# Reshaping a minibinder against LptE

The surface this binder covers runs from a group of β-strands, across a neighbouring helix, to the loop at the end of the target chain. The target is LptE from Arcobacteraceae, an outer membrane translocon component of the lipooligosaccharide transport system, and the 80-residue minibinder meets it with two helices. All structures and binding effects here are computed, and none is measured.

Target sequence: MFKKTTLFLLLAIFFSSCGYKPSAYYAKEQLDKNVYVRVEIRANDPRNSILVKDAVTKILIQKIDSKLVDNEFEADVIMDLSIKSVSFNVLQYDKDGYNKLYKANVNLGVKYFTKGTGKTIRFDISGEYDFAIGQGVTLNDTHRFEAVSKASDMAVSELLSRVAVASFE

Starting binder: DDIRKKIEILQLVIIKMQKRLQEMQKELKKKKKKLKNNNNKIKRLLLKHQMKQAKKRKKKLQKILKQAQRKLPILIPILD

Backbone model:
Amino acid sequence: MFKKTTLFLLLAIFFSSCGYKPSAYYAKEQLDKNVYVRVEIRANDPRNSILVKDAVTKILIQKIDSKLVDNEFEADVIMDLSIKSVSFNVLQYDKDGYNKLYKANVNLGVKYFTKGTGKTIRFDISGEYDFAIGQGVTLNDTHRFEAVSKASDMAVSELLSRVAVASFE
Amino acid sequence: DDIRKKIEILQLVIIKMQKRLQEMQKELKKKKKKLKNNNNKIKRLLLKHQMKQAKKRKKKLQKILKQAQRKLPILIPILD
Repeated sequence: MFKKTTLFLLLAIFFSSCGYKPSAYYAKEQLDKNVYVRVEIRANDPRNSILVKDAVTKILIQKIDSKLVDNEFEADVIMDLSIKSVSFNVLQYDKDGYNKLYKANVNLGVKYFTKGTGKTIRFDISGEYDFAIGQGVTLNDTHRFEAVSKASDMAVSELLSRVAVASFE
Repeated sequence: DDIRKKIEILQLVIIKMQKRLQEMQKELKKKKKKLKNNNNKIKRLLLKHQMKQAKKRKKKLQKILKQAQRKLPILIPILD
């Protein structure tokens, strides 16, 4: 009981102070461990899988490049991303069928393996992007690419938050 | 040492999540204003769907933020 009371008071002091680190420090030390990332492509939907892989890889490089390694032997963590589904659903047509509302969904499975402990954490992440297609326009590859990219950005943002928190277990 | 560094990193992650929650709130306010000013039925429906999804994302991030904030008390006694 006494340890919890002392811990709670110390936590309150930390949150009330504004002693946060500068952004340059943040960019260097966002993750504690070196990570090797593998993205598994689904054979039955290779086109959408490649779009998701490209988007996810670009976002990971942008956000954690200093901790990404090219060689799994150099990594402290192996992160496997599997593409579970990529879909485009019609949410609404107008009365003439010209204006259409779509939802893109991207679902990824995550396997996070820490070599030092032998511990494996598995969870799913997802992203969604709702968009409208203009009058007289059909759903094309440009629309699909943009929607998949934005849905993937959402999914990766959830991934990075979960990984950052899990690093302290 | 390692524990002090881990606490600093966790605090930075918490700040980033708090900043992102503030940005999400600003985006929701902008979409709500657009919804109020727009009479096109399809654009209104798109905005409503986007707002619903943004609220779900905000709740999800709030849960992760709470998890991160709960981990700080576990690490702090080690500094003493």

Each mutant is compared with the parent, the best design up to that point. Replacements are always in the binder.

## K6→F, R57→K, L61→R and K71→R

What happens when three basic residues change and a leucine becomes arginine?

Predicted binding is reduced, and the parent stays. In the parent, binder K6 lies against target F168, R57 against target M154, and K71 against target V165 while forming a salt bridge with E169. Binder L61 has no lasting contact. The mutant cannot be placed reliably, so its contacts cannot explain the loss.

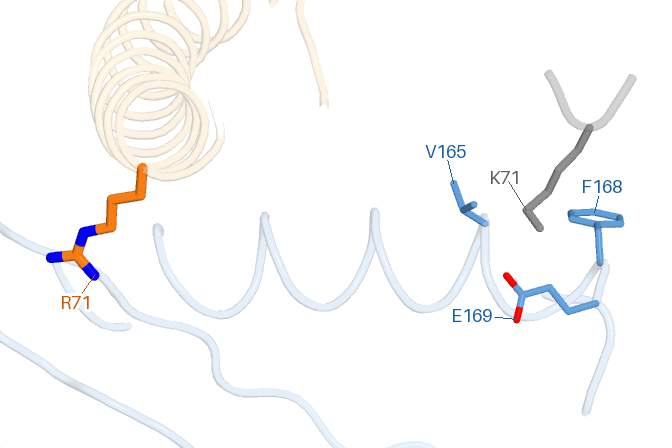
K71→R near target V165, F168 and E169, with the mutant laid onto the parent's pose; close-ups show the old side chain in gray, the new in orange and target residues in blue. Dashes in these pictures mark polar contacts in a single prediction; some don't hold up in repeat predictions, and the text doesn't count them.

## K6→R, R20→Q, E23→A and I42→M

How do three replacements in the first helix fare alongside one in the second?

Predicted binding is improved, and this mutant becomes the parent. Binder I42 touches only target N99, whereas the longer, flexible methionine also reaches Q92, D94 and L101. Binder R6 keeps the lysine's contact with target F168 and adds a salt bridge to D32 and a hydrogen bond to the S167 backbone, though it nears the target's positive K33. Binder Q20 grazes target S161, and position 23 stays clear. Positions 6 and 42 are plausible contributors, but neither is tested alone here.

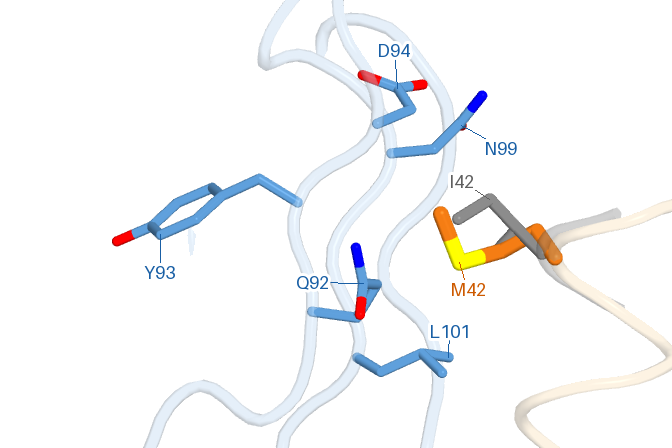
I42→M with target Q92, Y93, D94, N99 and L101.

## L45→F

Does an aromatic ring suit position 45 in the second helix?

The mutant is a poorer predicted binder and is dropped. Binder L45 rests against target Q92, but with phenylalanine the calculation finds no dependable binding arrangement. The larger, rigid ring may fit badly against the strands, although no contact shows this.

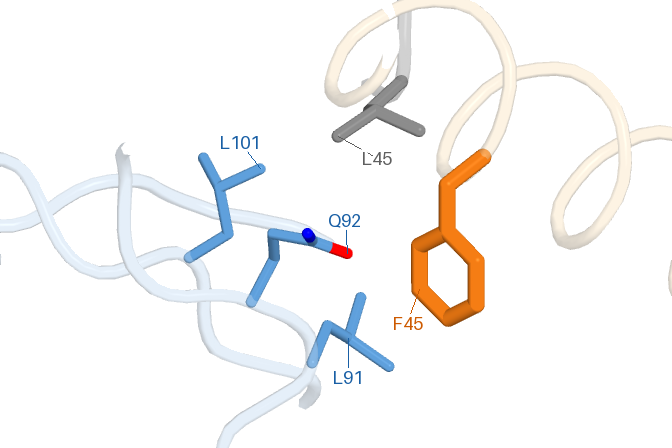
L45→F with target L91, Q92 and L101.

## R6→F, L10→R, Q50→H and I64→Q

What follows from two replacements in each helix?

Computed binding goes down, so the parent is retained. Its R6 and L10 both lean on target F168, its Q50 brushes target D130, and its I64 sits against target S161 and R162. Making positions 10 and 64 polar could weaken their packing, but the mutant's position is too uncertain to tell.

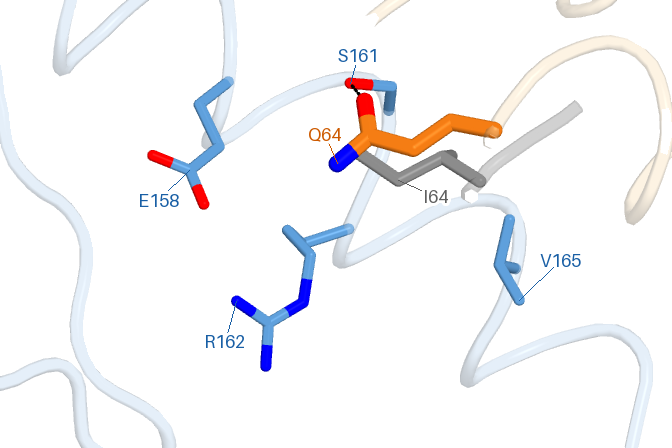
I64→Q with target E158, S161, R162 and V165.

## Q53→T

What does a shorter polar side chain do in the middle of the second helix?

It is favored by the calculation and is carried forward. Binder Q53 lies against target E128 and hydrogen-bonds to its backbone. Threonine keeps the packing but bonds instead to target K103 and D130, while binder Q50 gains a bond to the D130 backbone. A hydroxyl can both donate and accept hydrogen bonds, which probably suits this pair of opposite charges.

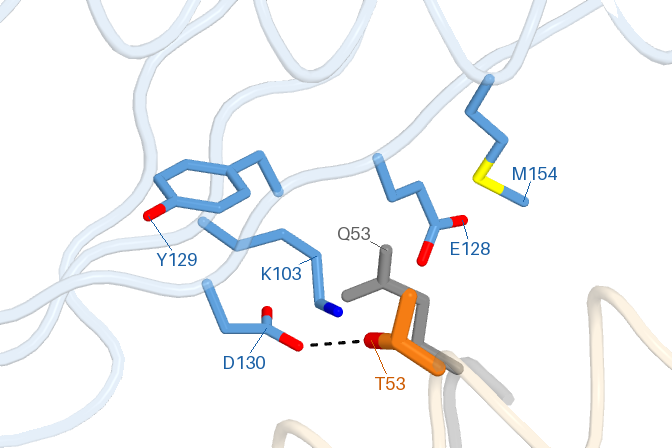
Q53→T with target K103, E128, Y129, D130 and M154.

## L61→N

How does asparagine compare with leucine at position 61?

Predicted binding is essentially unchanged, and leucine stays. Binder L61 only skims target S161, and asparagine makes no persistent contact. Elsewhere, binder R57 gains bonds to target S126 and E158, while binder V13 and H49 lose touch with target Q30 and D130, respectively. The leucine appears to contribute little.

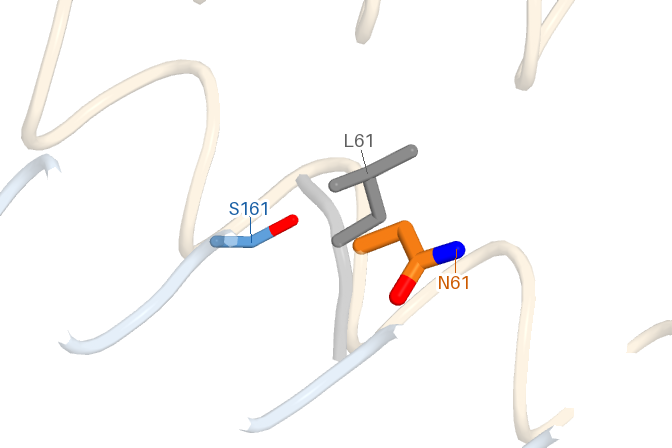
L61→N with target S161.

## R6→E

What is the effect of reversing the charge at position 6?

Computed binding stays about level, and arginine is kept. In the current parent, binder R6 simply lies against target F168, and glutamate does the same. The nonpolar stem of either side chain can meet the ring, which suggests that the charge matters little.

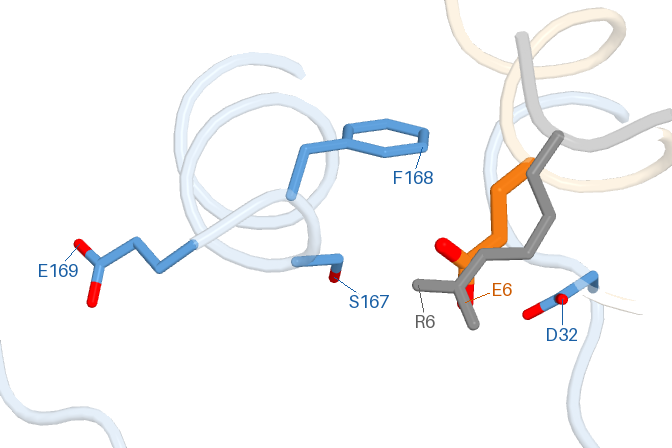
R6→E with target D32, S167, F168 and E169.

## I9→Q

How does a polar residue fare at position 9 in the first helix?

This mutant is a better predicted binder and becomes the parent. Binder I9 touches target Q30 and F168, while glutamine retains only F168. Binder M17 gains contact with target V165, and R6 slips off F168. The first helix may settle differently, but the contacts do not clearly account for the gain.

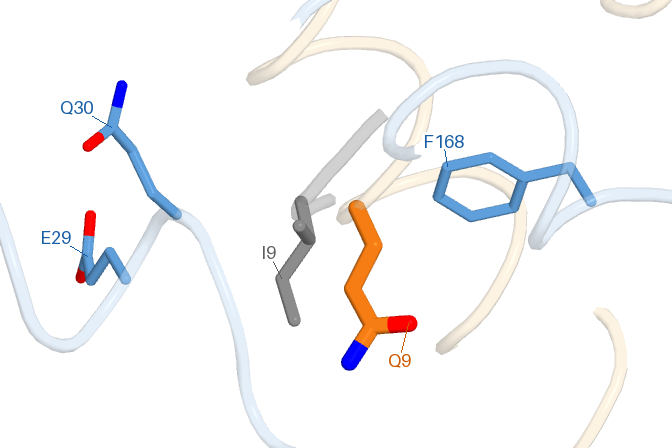
I9→Q with target E29, Q30 and F168.

## K5→R, K33→A, H49→K and L61→F

What comes of exchanging two lysines, a histidine and a leucine?

Predicted binding is reduced, and none of these is kept. Binder positions 5 and 33 make no regular contact before or after. Binder K49 touches target L91 and D130 just as histidine does, and F61 sits more fully against target S161 than leucine. These contacts leave the decline unexplained.

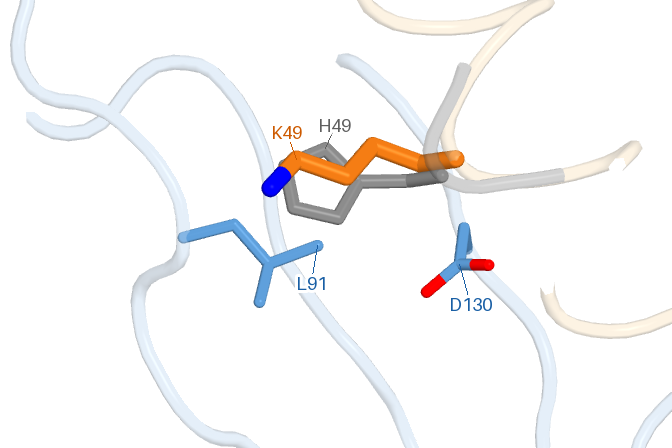
H49→K with target L91 and D130.

## L46→V, H49→N, K60→Y and L61→Y

What if two side chains in the second helix shrink and two become tyrosine?

Computed binding goes down sharply, and the parent stands. Binder L46 covers target L101, D130 and F131, whereas valine touches F131 and A132. Binder N49 gives up histidine's contact with target L91, and M42 leaves target Q92 and L101.

Binder Y60 hydrogen-bonds to target E158 and R162 but forfeits lysine's salt bridge to E158 and its bonds to S126. Binder Y61 adds a bond to target S161. The new bonds seem not to repay the lost charge pairing and hydrophobic cover, though these effects cannot be separated.

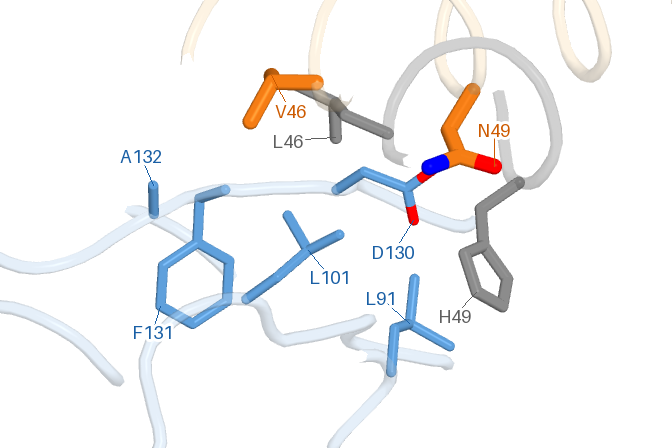
L46→V and H49→N with target L91, L101, D130, F131 and A132.

## K16→H

Does histidine make a difference at position 16 in the first helix?

The calculation shows no clear preference, so lysine remains. Binder K16 lies along target Y26 and Q30. The shorter histidine loses Y26 but adds a hydrogen bond to Q30, apparently an even trade.

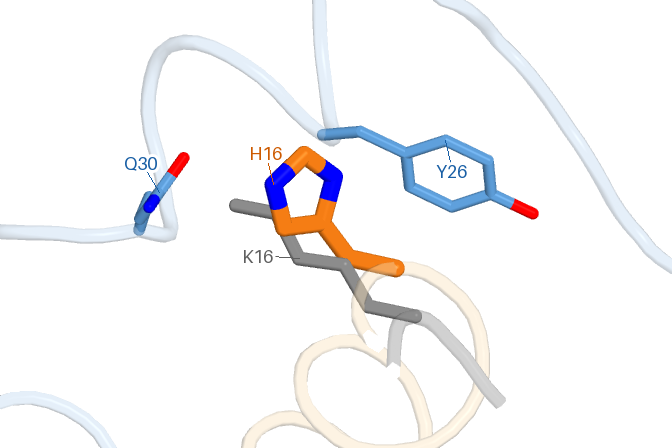
K16→H with target Y26 and Q30.

## L12→A, K16→N, H49→Y and I74→K

How does the binder respond to a trimmed first helix, with tyrosine and lysine in the second?

Predicted binding is improved, and all four replacements enter the parent. Binder Y49 keeps histidine's contacts with target L91 and D130 and also reaches L101, so its larger ring may cover these leucines better. Binder position 12 only grazes the target either way, N16 gives up target Y26 and Q30, and position 74 stays clear. Tyrosine is the likeliest contributor, but it is not tested alone.

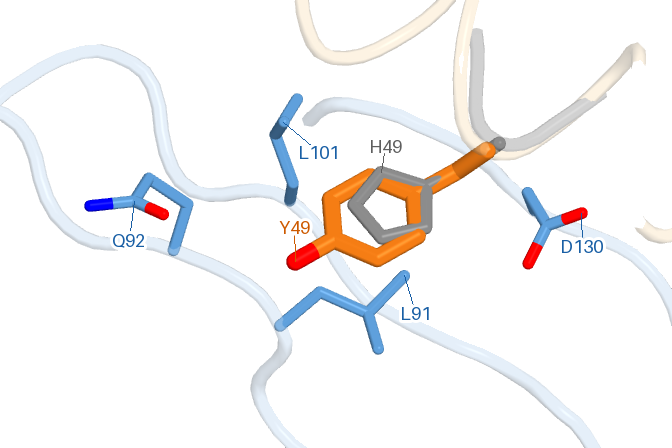
H49→Y with target L91, Q92, L101 and D130.

## R6→F, R57→L, K60→Q and I64→D

What is the result of removing three positive charges and adding a negative one?

The mutant is strongly disfavored by the calculation and is discarded. Binder L57 still touches target M154 but lacks arginine's salt bridge to D153. Binder Q60 still touches target E158 but loses both that salt bridge and the bonds to S126. Binder I64 nestles against target S161, R162 and V165, while aspartate offers only a hydrogen bond to S161. Binder F6 hardly meets target F168 and lacks arginine's bond to the S167 backbone. Lost charge pairing and lost packing probably both contribute.

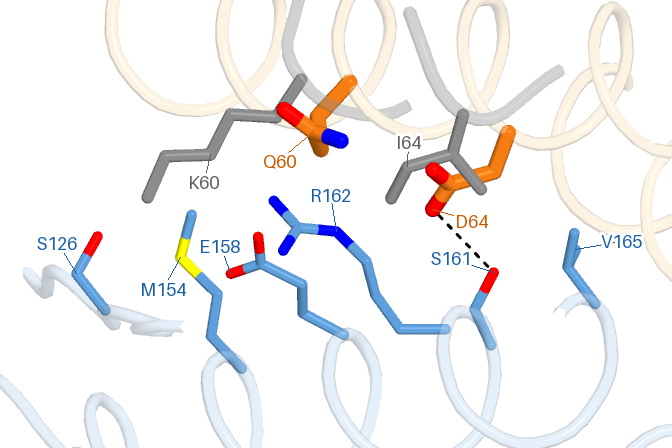
I64→D and K60→Q with target S126, M154, E158, S161, R162 and V165.

## K56→R

Does it matter which basic residue occupies position 56 in the second helix?

Predicted binding is about the same, and lysine is retained. Both side chains form a salt bridge with target E128. Arginine also approaches the like charge of target K103, which may offset any benefit from its broader charged group.

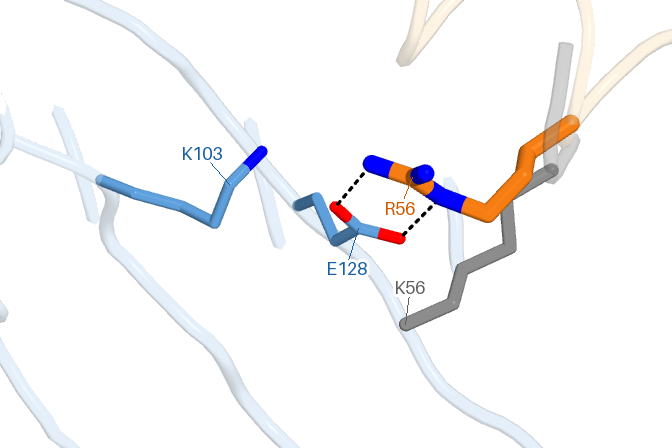
K56→R with target K103 and E128.

## L10→M, M17→L, Q67→R and A68→R

What happens when leucine and methionine trade places and two arginines are added?

This is a much poorer predicted binder, and the parent is kept. Binder M10 loses leucine's contact with target F168, and L17 loses methionine's contact with target V165. Binder position 67 touches only lightly in either form. Binder R68 keeps alanine's contact with V165, bonds to its backbone and reaches F168, but I64 loses target S161 and R162, and K60 loses a bond to target S126. The bulky arginine may pry the helices apart, although the other replacements could also be responsible.

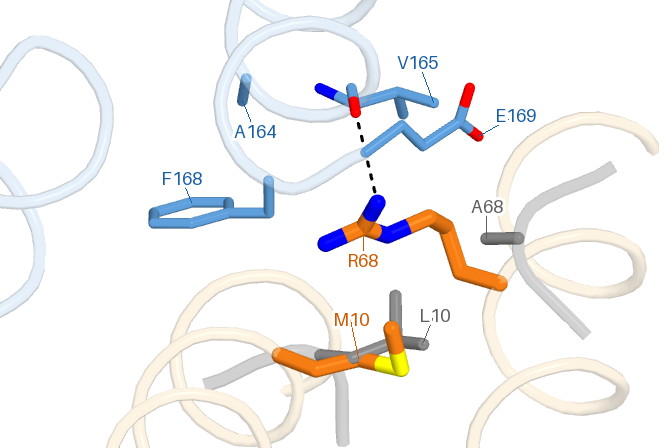
A68→R and L10→M with target A164, V165, F168 and E169.

## The resulting design

The best design carries K6→R, I9→Q, L12→A, K16→N, R20→Q, E23→A, I42→M, H49→Y, Q53→T and I74→K. Its predicted binding is far better than that of the starting binder, and its interface is modelled with confidence.

Final binder: DDIRKRIEQLQAVIINMQKQLQAMQKELKKKKKKLKNNNNKMKRLLLKYQMKTAKKRKKKLQKILKQAQRKLPKLIPILD

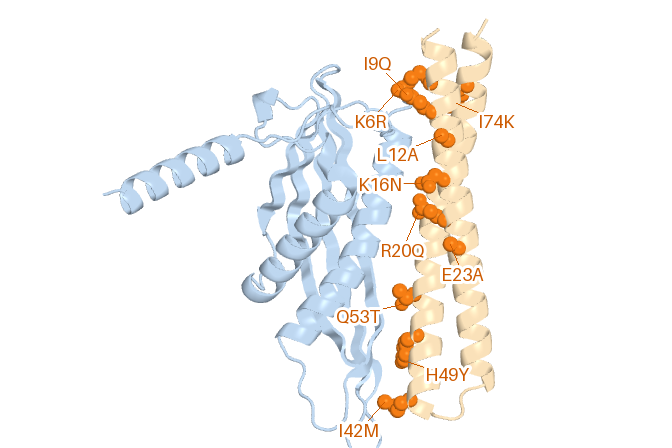
The whole final complex, with the target in pale blue, the binder in pale orange and side chains that differ from the start as orange spheres.

## What does this target want from a binder?

On the strands, the predictions favor broad, largely hydrophobic cover of target L91, Q92, L101 and F131, supplied by binder M42, L45, L46 and Y49. Beside this patch they favor a short hydroxyl side chain, binder T53, between target K103 and D130. Binder K56, R57 and K60 then provide positive partners for target E128, D153 and E158.

Toward the target's end, the predictions favor nonpolar contact with A164, V165 and F168 from binder L10, V13, M17, I64 and a small A68. Binder Q9 is preferred to isoleucine beside F168, while position 6 accepts either charge and position 61 tolerates asparagine.

The clearest single replacement to avoid is phenylalanine at binder position 45. The predictions also disfavor mutants that shrink positions 46 and 49, remove the charges at 57 and 60, make 64 polar or enlarge 68, though each of these is tested only alongside other replacements.